# Mutating a minibinder against a SpoIIAA-like protein

The target is a SpoIIAA-like protein from Phyllobacteriaceae.

Target sequence: MGMADFIPAVRRIETDRPTCYAFELTGRITAADIENLYGLLEGAYELHDKIDLLIRIVDYDHAEWLDVSRKTRIDGRLHALEHVRRCAAVGEPNWTLYAKARLMTVATVDIRHFSAGEESQAWKWLNAHPVDDA

Starting binder sequence: MTEEEREREMQRLMKEFGRQYAPILRKLSKNEDDEEAWAELKRVVRTYYRRFKELDGDDGESPYAFFFIFDIFFFPDALEDLNLQ

The predicted pose of the binder on its target:
């Protein structure tokens, strides 16, 4: 059995800013992936009162929200509202069909959508860069 | 309505939604079995879903997909979640 055949649906992207967190989400996002991602973010909130986020979506299929515990769905959303300053969503063309507005504000969180070709603009908006770790 | 006016109104609605949404989440964070708070959440989400959809013009693209993709991160299927009781 080869570990090379397993590709995680959620992959962390290291950044050059301590308060900027970034993740790549690929394909089908399981309930376990969602729980793990929120767990990582809870850790970030313990270190920093406010963080910036970049979420890169690749070949998005579906997210198993209905299988995520009530606690995670509630606390994850609430704590993001309290601790996220800016969230850049970077996506496939299908994402651009769903994103009718380029900047949205929910409570105190600024959310902005960027197409896949606009990712550099997302990083510029967050004043951060991915760390090259080929 | 111009696209600029639509975008400004969408931003206004999102702020209004957030002001109603966050307090309900706080109730549920304290007690996830608070079924009155869950019912309140469903009403608020459904109300604003309809308002977003009306504003967006329903051109074959679903505003709730955008709404839930950007609602604190991810692709919550909140309407499906709230309908599965």
């Amino acid at each position: 059995m080869g570990m090379a055949d397993f590709i995680p649906a959620v992959r962390r992207i290291e950044t050059d800013r301590p308060t900027c967190y970034a993740f790549e989400l690929t394909g089908r996002i399981t309930a376990a992936d969602i729980e793990n991602l929120y767990g990582l973010l809870e850790g970030a909130y313990e270190l920093h009162d406010k963080i910036d986020l970049l979420i890169r979506i690749v070949d998005y299929d579906h997210a198993e929200w209905l299988d995520v515990s009530r606690k995670t769905r509630i606390d994850g959303r609430l704590h993001a509202l309290e601790h996220v300053r800016r969230c850049a969503a970077v996506g496939e063309p299908n994402w651009t069909l769903y994103a009718k507005a380029r900047l949205m504000t929910v409570a105190t969180v600024d959310i902005r959508h960027f197409s896949a070709g606009e990712e550099s603009q997302a990083w510029k908006w967050l004043n951060a860069h991915p760390v090259d770790d080929a | 309505m111009t696209e600029e006016e639509r975008e400004r109104e969408m931003q206004r609605l999102m702020k209004e939604f957030g002001r109603q949404y966050a307090p309900i989440l706080r109730k549920l964070s304290k007690n996830e079995d608070d079924e009155e708070a869950w019912a309140e959440l469903k009403r608020v989400v459904r109300t604003y879903y309809r308002r977003f959809k009306e504003l967006d013009g329903d051109d074959g693209e679903s505003p709730y997909a955008f709404f839930f993709i950007f609602d604190i991160f991810f692709f919550p299927d909140a309407l499906e979640d709230l309908n599965l009781q």

All structures and binding effects here, however plausible, are computed predictions rather than measurements.

## p.Lys15Leu

Lys15, in the binder's first helix, only grazes target Thr105. Against the target, the leucine variant is predicted to perform on par with the starting design, which remains the working design. Leu15 rests more fully against Thr105, but the binder shifts, gaining contacts with target Leu97 and Trp65 while its Phe75 and Asp81 lose some. The gains and losses seem to cancel.

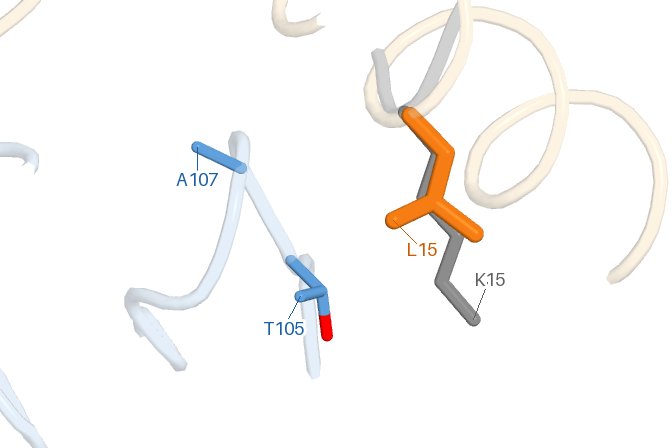
The p.Lys15Leu mutation beside target Thr105 and Ala107, with the old side chain gray, the new one orange and target residues blue. Throughout, dashed lines are the polar contacts of just the one model drawn; only those that persist from model to model count as bonds in the text.

## p.Phe74Met

Binder Phe74 sits in the loop after helix 3, against target Leu37, Tyr38 and Ile55. The methionine variant is expected to bind about as strongly as the working design and is not kept. Met74 finds no lasting partner, so these particular ring contacts appear dispensable.

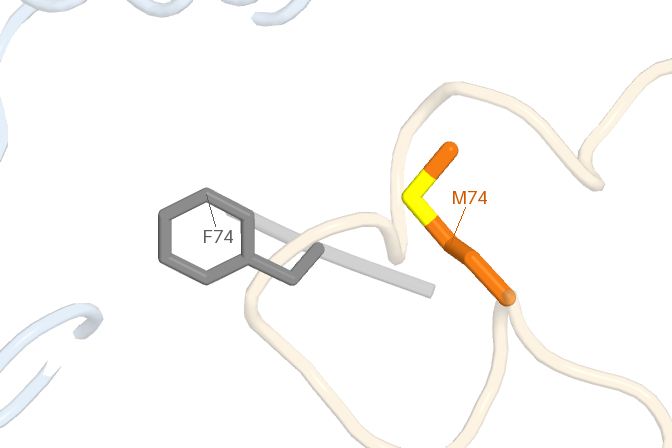
The p.Phe74Met site, with the old binder overlaid on the new pose and no target residue in drawing range.

## p.Asp77Ile

Asp77, early in binder helix 4, brushes target His62, Ala63 and Trp65. With isoleucine here, the modelled binding is worse, and the aspartate stays. Ile77 has no stable contact, and as the binder moves, its Phe75 and Asp81 lose contacts while residues in helix 3 pick up others. Such light original contacts hardly explain the loss, though aspartate generally suits a helix's first turn better than a branched hydrophobe does.

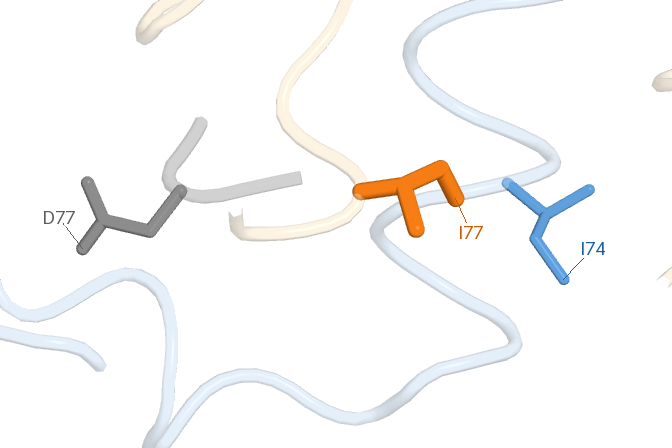
The p.Asp77Ile mutation with target Ile74, the old binder overlaid on the new pose.

## p.Trp38Arg

Trp38, in binder helix 2, lies against target Arg70 and Ile74. For the arginine variant, predicted binding deteriorates sharply, so it is dropped. Arg38 puts a positive charge next to target Arg70, the pose changes, and the binder loses both Glu32's backbone hydrogen bond and Glu35's salt bridge to that arginine. Repulsion and the loss of a broad packing surface probably both contribute.

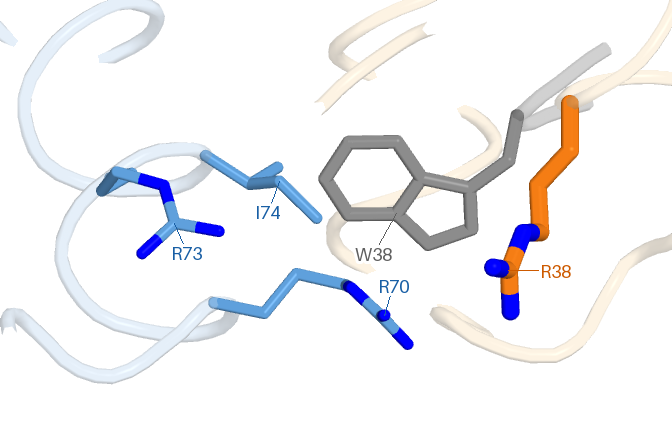
The p.Trp38Arg mutation with target Arg70, Arg73 and Ile74.

## p.Pro76Gln

Pro76 opens binder helix 4 and has no consistent contact with the target. The glutamine variant is predicted to perform far worse than the working design and is set aside. Gln76 makes no lasting contact either, but the binder resettles: its Phe74 meets target Arg73 and Arg77, while its Phe75 and Glu80 lose packing. I suspect the rigid proline holds the neighboring loop in shape.

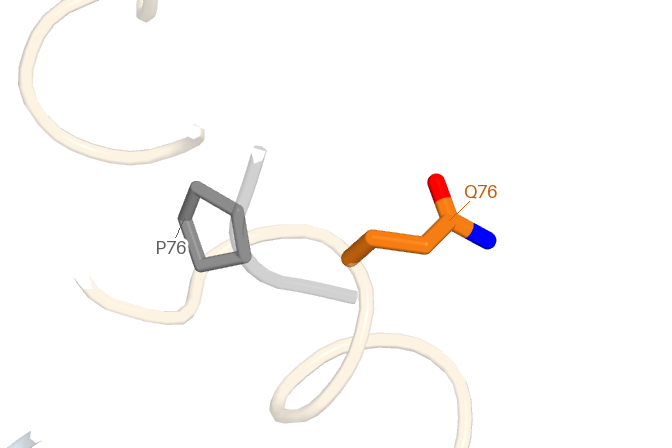
The p.Pro76Gln site, with the old binder overlaid on the new pose and no target residue near enough to show.

## p.Leu25Asn

Leu25, in binder helix 1, nestles against target Arg77 and Leu78. The asparagine variant is expected to bind much more weakly, and leucine is retained. The variant cannot be placed reliably on the target, so there are no new contacts to read. A short, polar amide is probably a poor partner for a leucine and the hydrocarbon stem of an arginine.

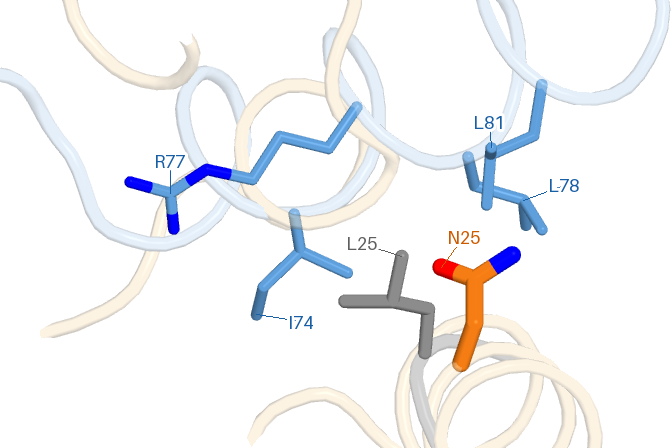
The p.Leu25Asn variant laid onto the earlier pose, with target Ile74, Arg77, Leu78 and Leu81.

## p.Asp71Gly

Asp71, in binder helix 3, makes only glancing contact with target Val106. The glycine variant binds better in the prediction and becomes the working design. Gly71 just skims target Cys87 and Ile111, too little to explain the gain. More likely, removing the carboxylate spares the cost of burying a charge near hydrophobic residues, and glycine's flexibility may help the adjoining segment settle. Several binder residues have different partners from here on.

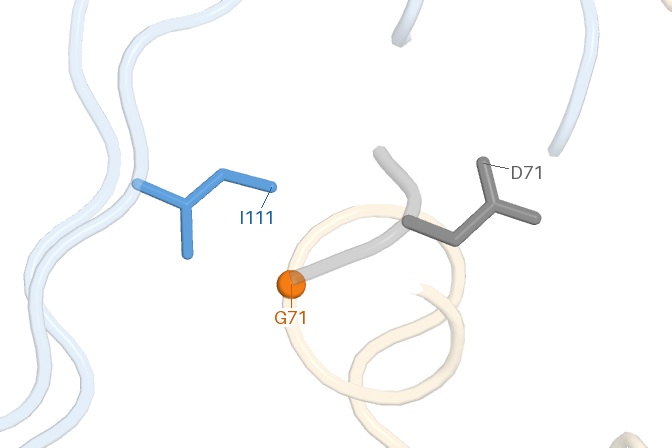
The p.Asp71Gly mutation with target Ile111, the old binder overlaid on the new pose.

## p.Ser29Arg

Ser29, in binder helix 1, hydrogen-bonds to target Asp75. With arginine, computed binding deteriorates, and the serine stays. One might expect a salt bridge, but Arg29 lies against target Leu78 instead, and the hydrogen bond is gone. It is probably too long to use an acid that serine already reaches.

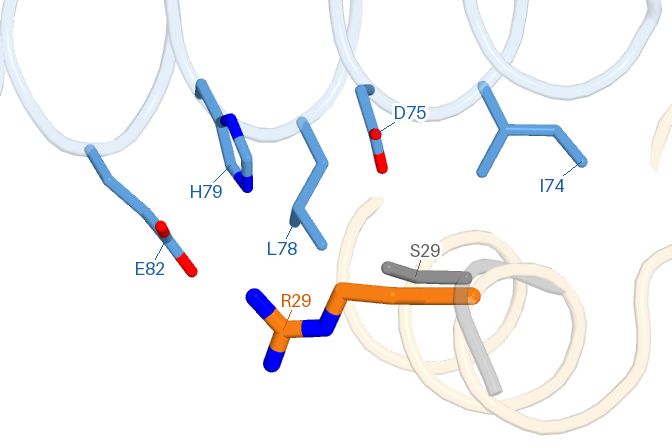
The p.Ser29Arg mutation with target Ile74, Asp75, Leu78, His79 and Glu82.

## p.Leu25Met

Binder Leu25 still rests on target Arg77 and Leu78. Against the target, the methionine variant is predicted to perform far worse, and it is discarded. Met25 keeps those partners and adds target Ile74, yet binder Phe66 and Phe67 part from target Tyr98 and Met104. The local contacts do not explain so large a drop. Taken with the asparagine result, it suggests that leucine's shape matters as well as its hydrophobicity.

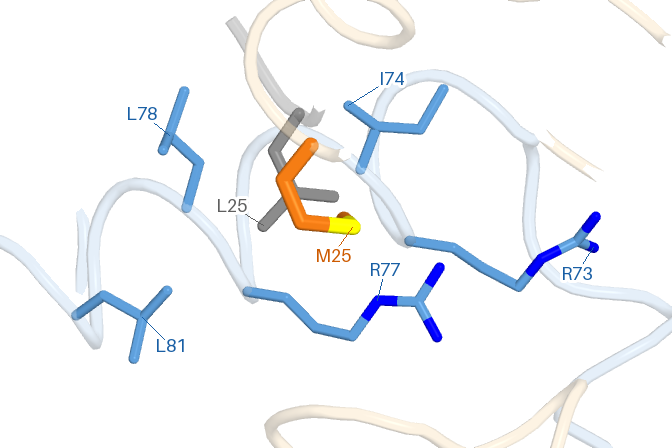
The p.Leu25Met mutation with target Arg73, Ile74, Arg77, Leu78 and Leu81.

## p.Asp81Val

Asp81, in the binder's tail, now hydrogen-bonds to target Trp65, lies against it and Arg73, and forms salt bridges with target Arg73 and Arg77. The valine variant is expected to bind much more weakly and is not carried forward. Val81 holds on to none of these, and the binder shifts, making scattered contacts elsewhere. The likely cause is the loss of an acid that complements this basic patch.

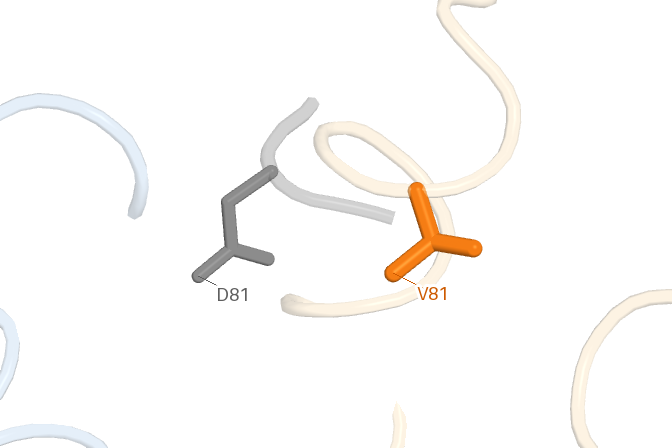
The p.Asp81Val site, with the old binder overlaid on the new pose and no target residue close enough to draw.

## p.Glu32Gln

Glu32, in the loop after binder helix 1, touches target Arg70 and Lys71 and hydrogen-bonds to Arg70 through its backbone. With glutamine, predicted binding is about the same, so the working design stands. Gln32 preserves all these contacts, with some exchange elsewhere. Despite the basic neighbors, the charge seems unnecessary, which makes sense for a bond made by the main chain.

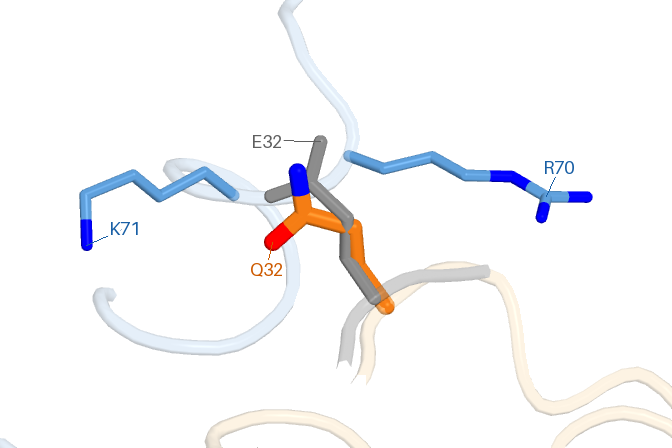
The p.Glu32Gln mutation with target Arg70 and Lys71.

## p.Phe68Trp

Phe68, in binder helix 3, leans on target Val106. For the tryptophan variant, modelled binding is essentially unchanged, and phenylalanine stays. Trp68 merely brushes target Met104, while salt bridges appear from binder Glu3 to target Arg102 and from binder Arg26 to target Glu82. The larger ring seems tolerated without finding a better fit.

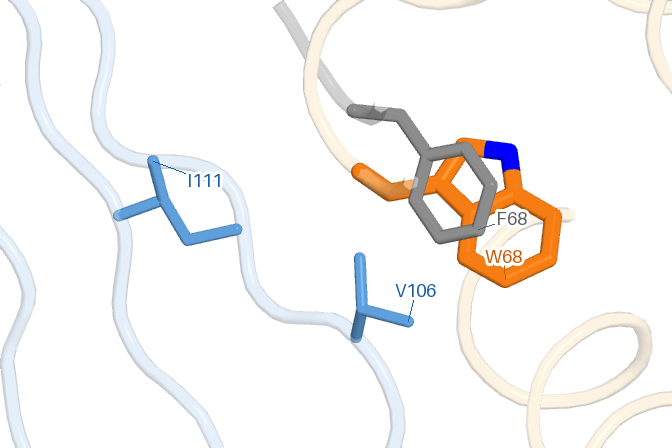
The p.Phe68Trp mutation with target Val106 and Ile111.

## p.Asp77Arg

In the current working design, binder Asp77 hydrogen-bonds to target Tyr60 and to the backbone of Ala63, which it also rests against. The arginine variant is predicted to perform far worse and is dropped. Arg77 of the binder finds no stable partner, and the rearranged complex loses the salt bridge from binder Glu35 to target Arg70. Since isoleucine also lost ground, a small, acidic hydrogen-bond acceptor seems to be what this position needs.

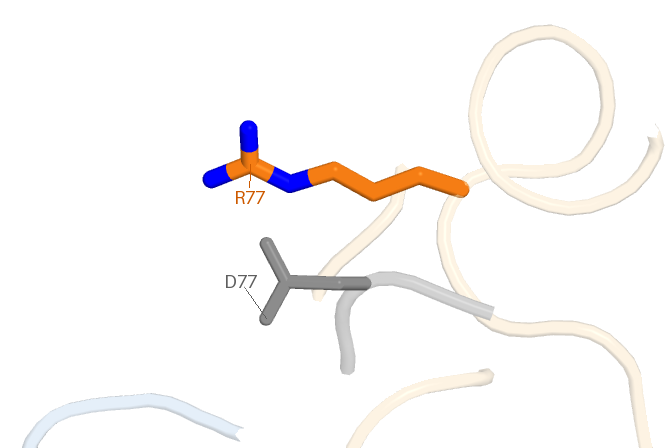
The p.Asp77Arg site, with the old binder overlaid on the new pose and no target residue within drawing distance.

## p.Leu28Phe

Leu28, in binder helix 1, contacts target Ile74. The phenylalanine variant is expected to bind far more weakly, so leucine remains. Phe28 reaches target Arg70 as well as Ile74, but the pose changes: binder Trp38 loses Ile74, and binder Glu32 and Asp33 lose packing and a salt bridge, respectively, with Arg70. The ring probably crowds an already well-filled site, and new contacts from helix 3 do not compensate.

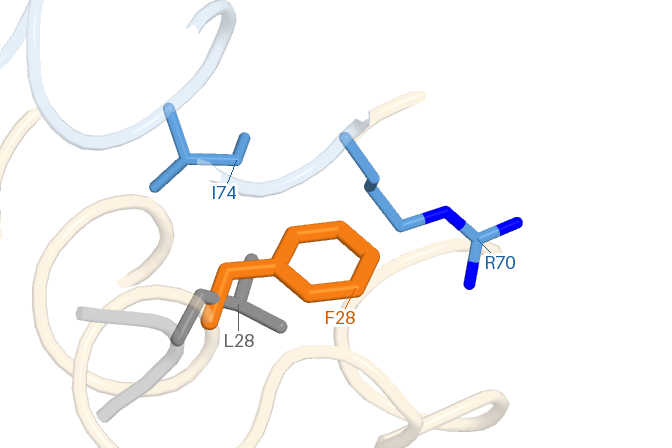
The p.Leu28Phe mutation with target Arg70 and Ile74.

## p.Ser62Tyr

Ser62, in the loop before binder helix 3, lightly touches target Tyr98. The tyrosine variant binds worse in the prediction and is not kept. Tyr62 gains no lasting contact, and the binder slides, taking its Met14 and Phe67 off target Met104 and its Phe66 off Tyr98. The extra bulk may disturb how the loop positions helix 3.

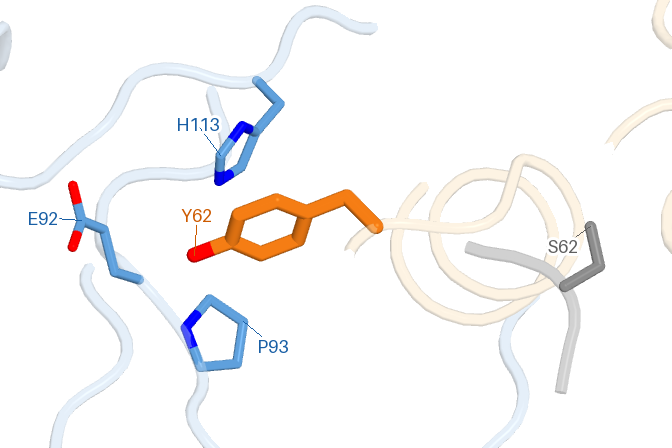
The p.Ser62Tyr mutation with target Glu92, Pro93 and His113, the old binder overlaid on the new pose.

## p.Leu25Asn with Gly71 in place

This trial repeats the asparagine mutation in the Gly71 design, where binder Leu25 lies on target Arg77 and Leu78. Predicted binding again deteriorates severely, and the mutation is discarded. As before, no trustworthy arrangement emerges for the complex. Whatever Gly71 contributes apparently cannot make up for losing this leucine.

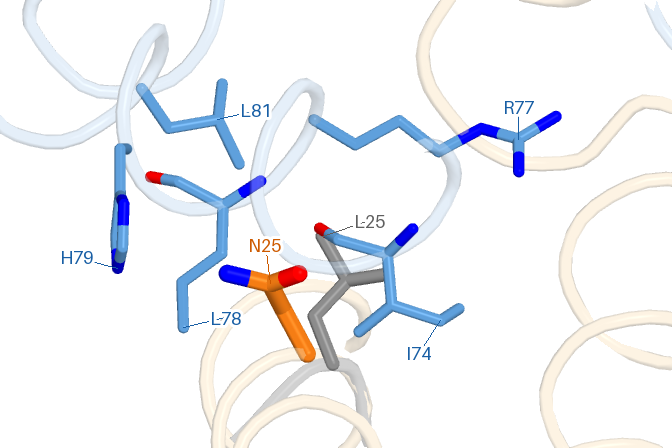
The p.Leu25Asn variant laid onto the earlier pose, with target Ile74, Arg77, Leu78, His79 and Leu81.

## p.Leu25Lys

Here lysine replaces the same binder leucine, against target Arg77 and Leu78. The variant is predicted to perform far worse than the working design, which stands. It too cannot be placed with confidence. A positive charge beside target Arg77 would be unwelcome, but with asparagine and methionine also faring badly, the common explanation is probably the loss of leucine's compact, branched fit.

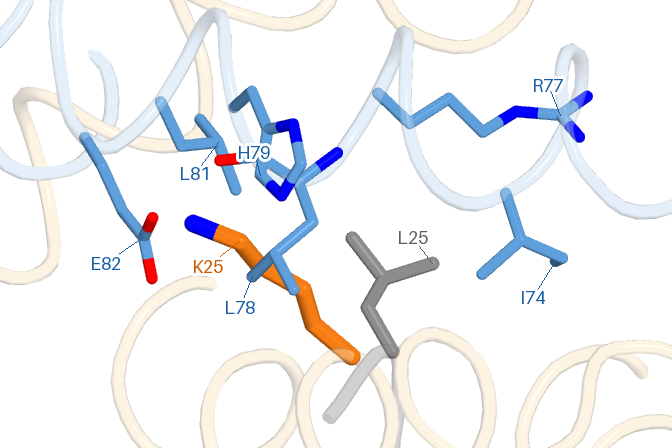
The p.Leu25Lys variant laid onto the earlier pose, with target Ile74, Arg77, Leu78, His79, Leu81 and Glu82.

## p.Phe74Ile

Binder Phe74 now lies against target Leu53, Ile55 and Cys87. The isoleucine variant is expected to bind about as strongly, and phenylalanine is retained. Ile74 contacts target Tyr38 instead, and in the shifted pose the backbone of binder Ala78 hydrogen-bonds to target Trp65. Like methionine, isoleucine suggests that this position accepts various hydrophobic shapes.

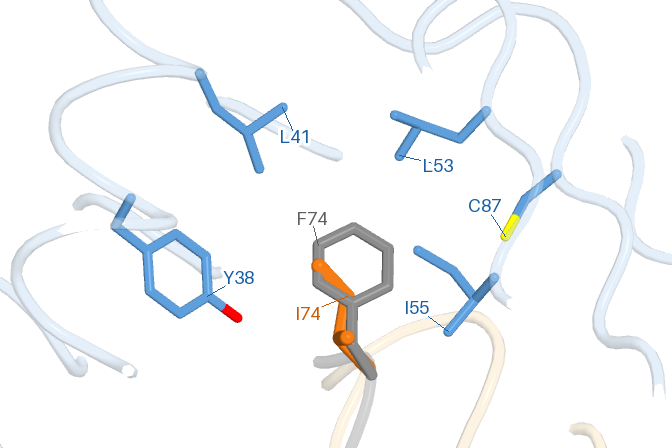
The p.Phe74Ile mutation with target Tyr38, Leu41, Leu53, Ile55 and Cys87.

## p.Tyr64Trp

Tyr64, in binder helix 3, grazes target Ala101 and Met104. With tryptophan, predicted binding is better, and the variant becomes the working design. Trp64 itself has no persistent target contact. The binder repositions so that its Trp38 and Phe75 meet target Arg73 and its Phe73 meets target Leu81, while its Phe66 leaves target Tyr98. The benefit is therefore probably indirect, perhaps through the seating of helix 3.

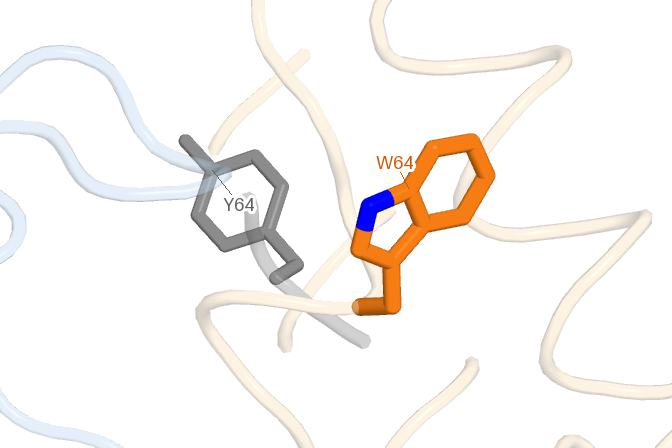
The p.Tyr64Trp site, with the old binder overlaid on the new pose and no target residue near enough to draw.

## The final design

The best design carries p.Asp71Gly/p.Tyr64Trp. It is predicted to bind far better than the starting design, and its interface is modelled with confidence.

Final binder sequence: MTEEEREREMQRLMKEFGRQYAPILRKLSKNEDDEEAWAELKRVVRTYYRRFKELDGDDGESPWAFFFIFGIFFFPDALEDLNLQ

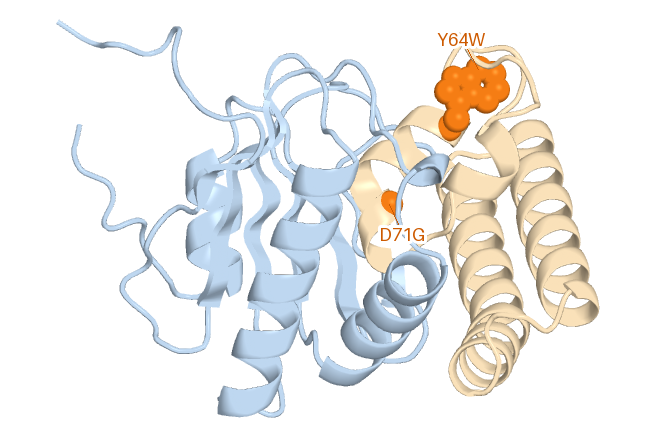
The whole final complex, with the target pale blue, the binder pale orange and the side chains that differ from the start as orange spheres.

## What this target wants from a binder

The predictions favor a close fit along the target helix running from Arg70 to Leu81. Binder Leu25 and Leu28 cover target Ile74, with Leu25 also meeting Arg77 and Leu78, and leucine beats every alternative tried at both positions. Binder Trp38 supplies a broad aromatic face for target Arg70, Arg73 and Ile74, and Ser29 a short hydrogen-bond donor for target Asp75.

The target's arginines call for acids. Binder Asp33 and Glu35 pair with target Arg70, and binder Asp77 with target Arg73 and Arg77. Binder Asp81 also seems worth keeping, although it has no steady contact in the final model.

The target's hydrophobic strands and nearby helices receive binder Phe70, Ile72, Phe73 and Phe74, with Phe73 reaching from target Ala80 and Leu81 to Val109 and Ile111. Binder Met14 covers target Met104 and Val106. Of these binder positions only 74 was varied, and it tolerates other hydrophobes. Binder Gly71, Pro76 and Trp64 are favored, probably for the way they shape and seat this region, while positions 15, 32 and 68 accept the changes tried without benefit.

The predictions argue against positive charge near the target's arginines, extra bulk at binder positions 28, 29 and 62, and replacing Leu25, Pro76, Asp77 or Asp81. An added local contact is a poor guide here: Met25 and Phe28 each gain one, yet both are predicted to weaken binding greatly.